Minibinder design against an actinomycete DUF1499 protein

The target is a DUF1499 domain-containing protein from Actinomycetes.

Target sequence: MGSSATTTIDLAVTPDRAVAAVQRVVADNRFTPGEPSPDGHVVAFRTRKTMLSWELDAVATVTEAGAGSRVELTVDTAPGRPKALLDGKKNRKSVEKLAAQVEAAATA

Its site centres on a loop running from Arg48 to Trp54, with Met51 and Leu52 in the middle. Alongside lie Ala84, Leu85 and Leu86, which lead into a helical face lined by Lys89, Lys90, Lys93 and Lys97. The binder, a 92-residue minibinder, meets this surface with helix 3, helix 4 and the loop between them.

Starting binder sequence: GKLSKKEEMILISKEVIEIFAKDPKGQKYKKKVEKLLKKFKKKPDKKKALEKFFDKVFKVAEKFDEVVPLDKDIPDVALYFLLDRMYQLIQQ

Structure prediction before any mutation:
């Protein structure tokens, strides 16, 4: 119930290409990759601290969707950071921004 | 006495402007918030007006944060805390 935010996007690319798009966003933003998943279709990472945000723990879950793929992105403030009333609103905007970056990377 | 919510938000917005002013790339964002402040000063001290002002300042801060990297002269998450203080005033 707290600061977690989730969004879902549908992409016209295969699941493998969607995973690559997420990994491109992670690399381009110099985020910290998390543990690899066994099947490669769950991508965990931690974002970087900024002037407007603590680090976020993020998970992208990629599945088949018709001829393309679906990416579910979830973010939450990393453990041990102060809690703020703004967290829900700010993290919602953050996950939407990450989703837009993934979509752009998939279509580049 | 005690400052109104609107007066406190004006003071916090000036702190946001000071953060923007620390970087040359921040000048256009500083000017955007200064224009928002001029309009906000004419608005009533009511929740809807406070929310609209906050949302506009938040959007400017997001754009600034995208283009200006963290700097030793600006504390980590400084905009986060200032914006949270504004948000708390609105939610009271």
């Amino acid at each position: 119930m707290g600061s977690s935010a989730t969004t879902t996007i549908d992409l016209a690319v295969t699941p493998d290409r969607a995973v690559a798009a997420v990994q491109r966003v992670v690399a381009d933003n110099r985020f910290t990759p998390g543990e690899p998943s066994p099947d490669g279709h769950v991508v965990a990472f931690r974002t970087r601290k900024t002037m407007l945000s603590w680090e976020l723990d993020a998970v992208a879950t990629v599945t088949e969707a018709g001829a393309g793929s679906r990416v579910e992105l979830t973010v939450d403030t990393a453990p041990g950071r102060p809690k703020a009333l703004l967290d829900g609103k700010k993290n919602r905007k953050s996950v939407e921004k990450l989703a837009a970056q993934v979509e752009a990377a998939a279509t580049a | 006495g005690k400052l109104s919510k609107k007066e406190e938000m004006i003071l916090i917005s000036k702190e946001v402007i000071e953060i923007f002013a620390k970087d040359p790339k921040g000048q256009k964002y500083k000017k955007k918030v200064e224009k928002l402040l001029k309009k906000f000063k004419k608005k009533p001290d009511k929740k809807k007006a406070l929310e609209k002002f906050f949302d506009k300042v938040f959007k400017v801060a997001e754009k600034f944060d995208e283009v200006v990297p963290l700097d030793k002269d600006i504390p980590d998450v400084a905009l986060y805390f200032l914006l949270d203080r504004m948000y708390q005033l609105i939610q009271q």

All structures and binding outcomes here are computed, not measured. Each variant is built from, and compared with, the best design so far, called the parent sequence. Mutations are always in the binder.

1. Asp55→Asn + Phe58→Asn + Leu70→Ile ranks about level with the parent sequence, which stays. In helix 3, Asn55 gives up the salt bridge to target Lys89, and Asn58 only grazes Lys93 where the phenylalanine lay against Leu52 and the lysine face. In the loop, position 70 moves from target residues 49–51 to Arg30 and Arg48, gaining a backbone hydrogen bond. Either the lost contacts matter little or the new ones compensate.

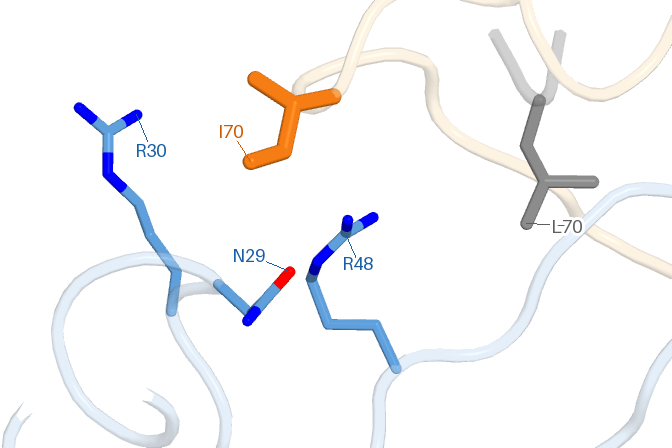
Leu70→Ile near target Asn29, Arg30 and Arg48, with the old binder laid onto the new pose, the old side chain gray, the new one orange and target residues blue. Throughout, dashed lines are the polar contacts of just the one model drawn; a bond that most other predictions lack is treated as absent in the text.

2. Glu62→Asp + Phe64→Asp ranks far worse, and no reliable pose emerges. In the parent sequence, Glu62 of helix 3 rests against target Leu52 and forms a salt bridge with Lys93, while Phe64 covers Met51. Putting a charge beside that methionine is plausibly costly, and the shorter acid at 62 may reach less well.

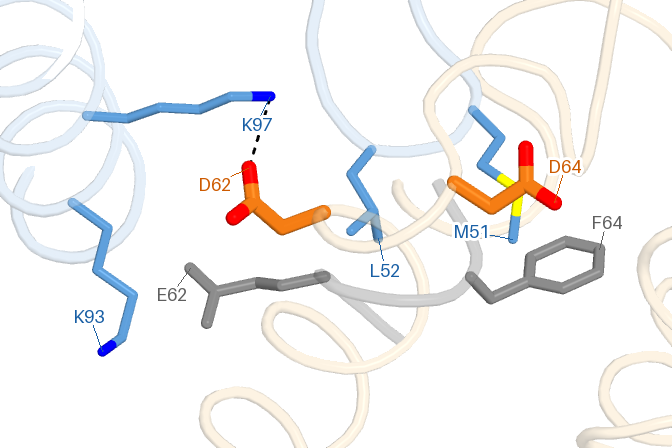
Glu62→Asp + Phe64→Asp, with target Met51, Leu52, Lys93 and Lys97.

3. Asp65→Tyr + Ile74→Met is predicted to diminish binding sharply. Asp65, in helix 3, hydrogen-bonds to target Thr50 and the backbone of Met51; tyrosine leans on Thr50 and Leu52 but makes neither bond. Met74 touches target Met51 much as isoleucine did, so the lost polar anchor is the likelier cause.

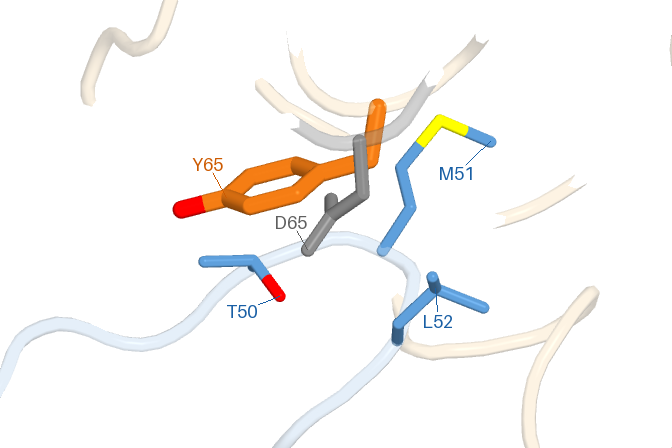
Asp65→Tyr, with target Thr50, Met51 and Leu52.

4. Phe54→Ile + Val68→Met + Leu79→Ile also ranks far worse. Binder Ile54 no longer holds target Leu86 and Lys89, while Met68 keeps the contact with Met51. Near the start of helix 4, Ile79 still touches target Met51 and Leu52 but loses the main-chain hydrogen bond to Met51, perhaps because a β-branched side chain fits poorly there. Either loss could explain the drop.

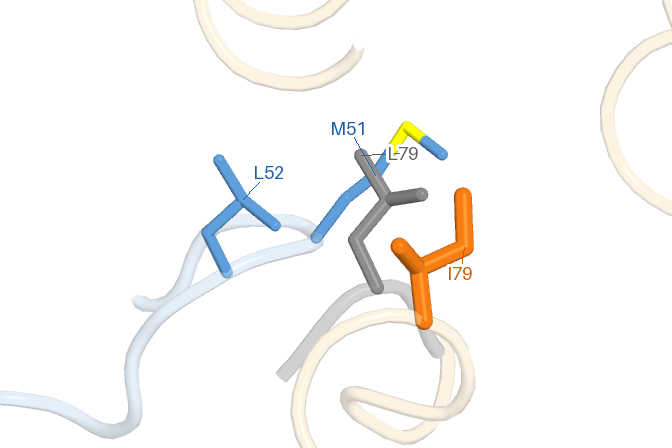
Leu79→Ile, with target Met51 and Leu52.

5. With Asp65→Glu + Val77→Arg, predicted binding falls steeply. Glu65 keeps the hydrogen bond to target Thr50 and adds a salt bridge to Lys90, but lets go of the Met51 backbone. Val77, in the binder loop, sat against target Lys49, Ser53 and Trp54 and paired main chains with Thr50; arginine retains only Trp54. Both larger side chains may disturb a close fit around the target loop.

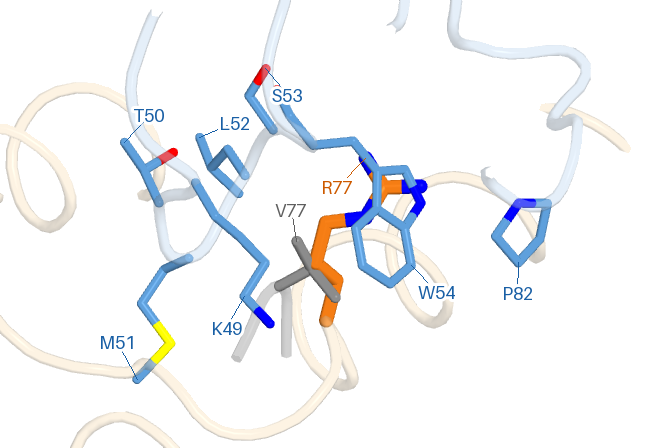
Val77→Arg, with target residues Lys49 to Trp54 and Pro82.

6. Glu66→Asp + Phe81→Tyr ranks better and becomes the parent sequence. Asp66 preserves the salt bridge from helix 3 to target Lys97 with a shorter side chain. Tyr81, in helix 4, stays against target Trp54 and adds hydrogen bonds to it and to the Pro82 backbone, as a hydroxyl allows. Binder Leu70 also shifts toward target Arg48. The new bonds are a plausible source of the gain, though neither mutation is tested alone.

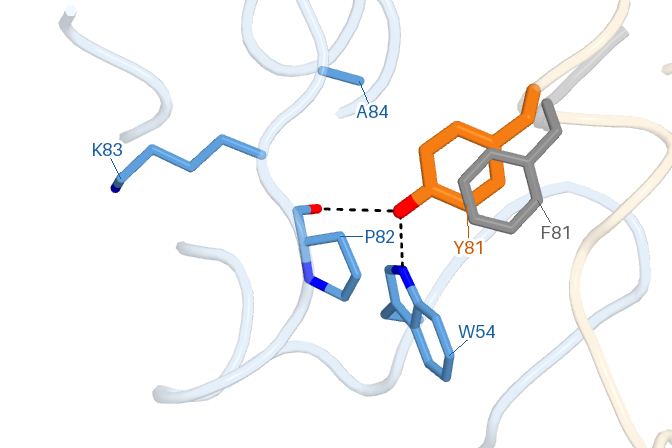
Phe81→Tyr, with target Trp54, Pro82, Lys83 and Ala84.

7. For Asp65→Trp + Tyr81→Phe, the ranking is far worse. Tryptophan lies against target Thr50 and Met51 without the aspartate's hydrogen bonds, and Phe81 touches Trp54 and Pro82 without the tyrosine's. Since the starting design already accommodates Phe81, I suspect mainly the bulky ring at 65.

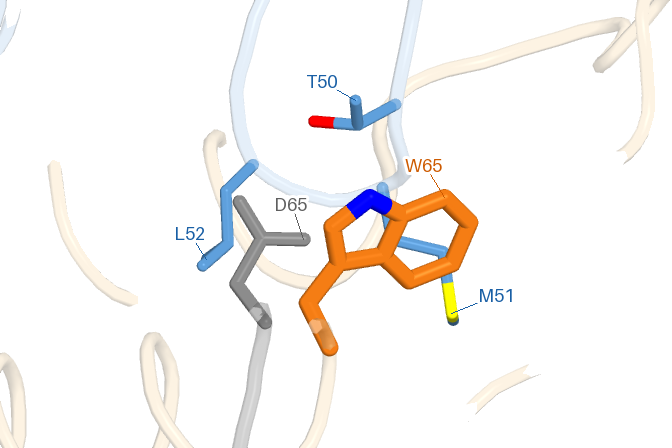
Asp65→Trp, with target Thr50, Met51 and Leu52.

8. Ile74→Arg + Tyr80→Val + Asp84→Met ranks far worse, leaving no trustworthy model of the complex. In the parent sequence, Ile74 lies along target residues 49–51, Tyr80 nestles among Leu52, Ala84, Leu86 and Lys90 while bonding to Asp87, and binder Asp84 hydrogen-bonds to the backbone of target Leu85 and Leu86. Valine probably underfills the ring's space and methionine cannot replace the carboxylate, but the three effects cannot be separated.

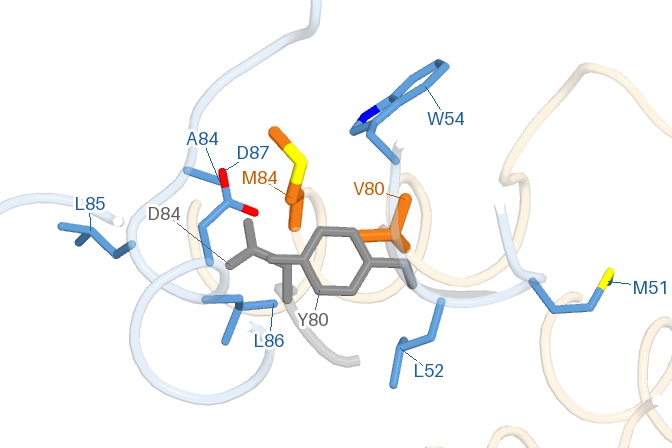
Tyr80→Val + Asp84→Met, with target Met51, Leu52, Trp54 and Ala84 to Asp87.

9. Asp66→Glu + Leu70→Lys + Tyr87→Met leaves predicted binding essentially unchanged, and the parent sequence stands. Glu66 still pairs with target Lys97, Lys70 extends the loop's contacts to Asp28 and Asn29, and Met87 covers Leu85 and Leu86 as tyrosine did. Binder Glu62 loses its salt bridge to target Lys93. The three mutated positions appear to allow some latitude.

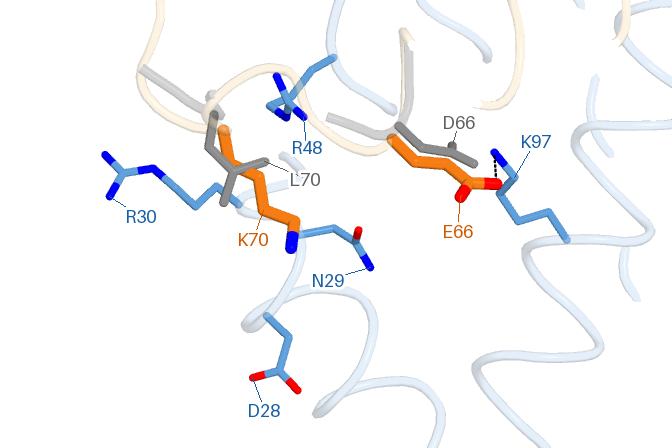
Leu70→Lys + Asp66→Glu, with target Asp28, Asn29, Arg30, Arg48 and Lys97.

10. Ile74→Pro + Tyr80→Phe + Gln88→Phe is predicted to boost binding, and all three mutations carry forward. Pro74 keeps the contacts with target residues 49–51 and may stiffen the binder loop. Phe80 gives up hydrogen bonding to target Asp87 but fills the same niche, and the main chain at 78 and 80 now bonds to Met51. Phe88 offers target Leu85 a more hydrophobic partner than glutamine. Any of these could contribute.

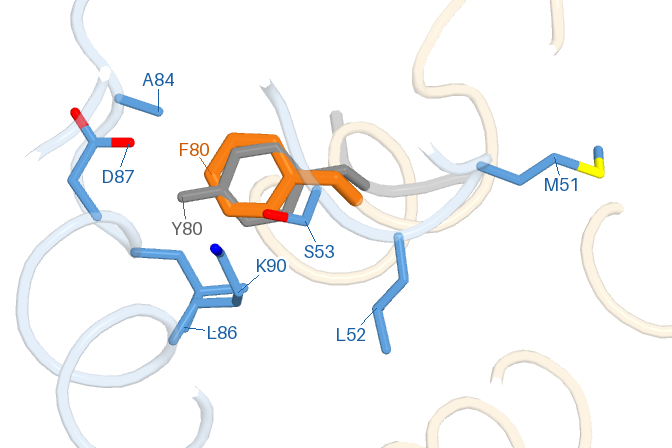
Tyr80→Phe, with target Met51, Leu52, Ser53, Ala84, Leu86, Asp87 and Lys90.

11. Asp65→Pro + Ala78→Glu ranks far below the new parent sequence. Proline loses the hydrogen bond to target Thr50, makes no lasting contact and may distort helix 3. Glu78 only brushes target Met51, whereas alanine bonded to its main chain. The variant thus loosens its hold on the target loop from both helices.

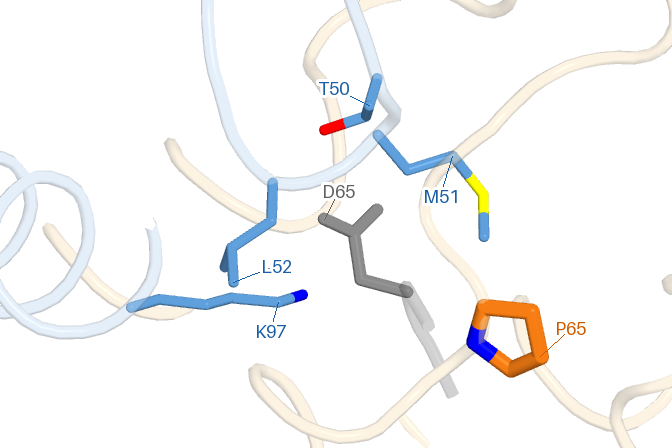
Asp65→Pro, with target Thr50, Met51, Leu52 and Lys97.

12. A large drop in predicted binding follows Phe58→Tyr + Asp66→Gln + Leu79→Met. Tyr58 keeps target Lys89 and Lys93 but leaves Leu52 and Lys90, and neutral Gln66 cannot form the salt bridge to Lys97. Met79, like isoleucine earlier, retains the nonpolar contacts yet loses the backbone bond to target Met51. Because Asn58 was tolerated in variant 1, positions 66 and 79 seem the stronger suspects.

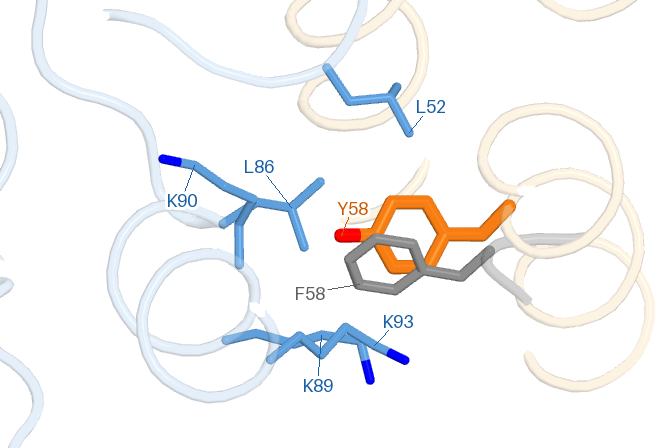
Phe58→Tyr, with target Leu52, Leu86, Lys89, Lys90 and Lys93.

13. Ala78→Ser + Tyr81→His ranks about the same, so the parent sequence is kept. Serine is small and preserves the main-chain bond to target Met51. His81 makes no persistent contact, but in this parent sequence Tyr81 only skims target Trp54 and Pro82, so there is apparently little to lose.

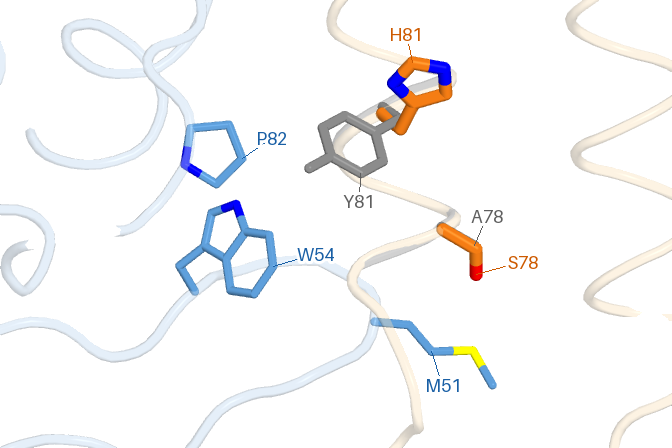
Ala78→Ser + Tyr81→His, with target Met51, Trp54 and Pro82.

14. Ile19→Phe + Asp65→Glu + Tyr87→Glu is predicted to diminish binding. Phe19, in helix 1, touches target Met51 as isoleucine did. Glu65 again bonds to Thr50 and reaches Lys90, while Glu87 loses Lys89 and sets a charge against Leu85 and Leu86. That mismatch may be responsible, though this second setback with Glu65 also suggests that keeping the Thr50 bond is not enough.

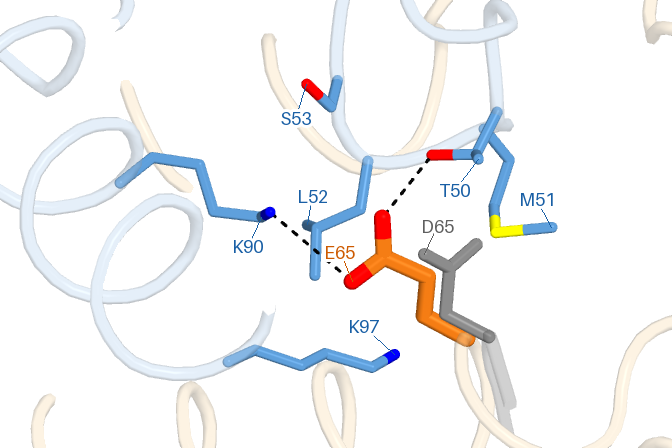
Asp65→Glu, with target Thr50, Met51, Leu52, Ser53, Lys90 and Lys97.

15. Phe58→Tyr + Phe80→Tyr ranks worse. Tyr58 retains only target Lys93. Tyr80 restores hydrogen bonding to target Asp87, but the backbone bond between binder Ala78 and target Met51 disappears. This mirrors variant 10 and hints that the plain ring at 80 seats helix 4 better, although Tyr58 may share the blame.

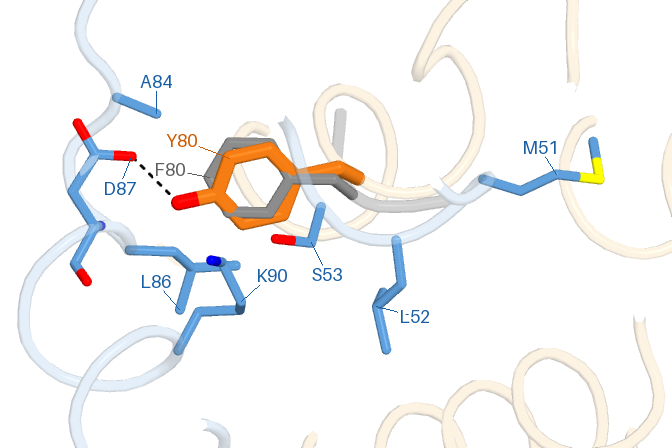
Phe80→Tyr, with target Met51, Leu52, Ser53, Ala84, Leu86, Asp87 and Lys90.

16. Asp65→His + Pro74→Gln comes out far worse in the ranking. Histidine touches target Thr50 and Leu52 without the hydrogen bond to Thr50. Gln74 makes only glancing contact with target residues 49–51 and loses the backbone bond to Lys49. The Ala78 bond to target Met51 goes too, consistent with a looser grip on the whole loop.

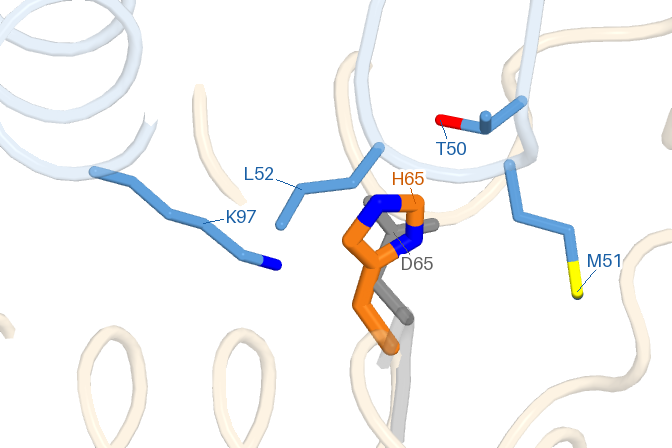
Asp65→His, with target Thr50, Met51, Leu52 and Lys97.

17. Asp65→Lys + Leu79→Glu is predicted to diminish binding greatly, and no dependable pose is found. Lysine replaces the acid that bonded to target Thr50 with a positive charge near the lysine-rich helix. Glutamate puts a charge where leucine met target Met51 and Leu52. Both look chemically unsuited to their surroundings.

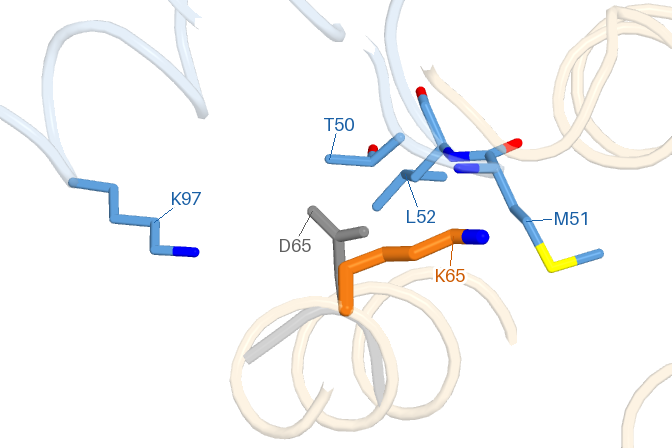
Asp65→Lys, with target Thr50, Met51, Leu52 and Lys97, the variant laid onto the earlier design's pose.

The best design overall is variant 10, which ranks better than the start and has a confidently predicted interface. It carries Glu66→Asp + Ile74→Pro + Tyr80→Phe + Phe81→Tyr + Gln88→Phe.

Final binder sequence: GKLSKKEEMILISKEVIEIFAKDPKGQKYKKKVEKLLKKFKKKPDKKKALEKFFDKVFKVAEKFDDVVPLDKDPPDVALFYLLDRMYFLIQQ

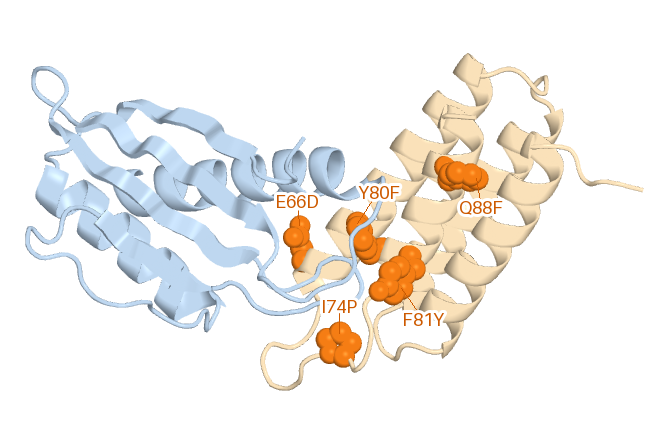
The final complex, with the target pale blue, the binder pale orange and side chains that differ from the start as orange spheres.

The predictions favor a close grip on the target loop around Thr50, Met51 and Leu52. On the binder, that means aspartate at 65 to bond with Thr50, proline at 74 and valine at 77 along the loop, and a small residue at 78, leucine at 79 and phenylalanine at 80, whose backbone engages Met51. Every variant replacing Asp65 or Leu79 ranks lower, though always alongside other mutations.

Around this core, the favored design uses Asp84 to bond to the backbone of target Leu85 and Leu86, and covers those leucines with Phe54, Tyr87 and Phe88. Acids at binder positions 62 and 66 meet target Lys93 and Lys97. Binder positions 55, 70 and 81 look more forgiving, and 87 accepts methionine. The predictions argue against bulky, basic or proline residues at 65, long polar side chains at 74, 77 and 78, tyrosine at 58, and new charges against the target's Met51, Leu52, Leu85 and Leu86.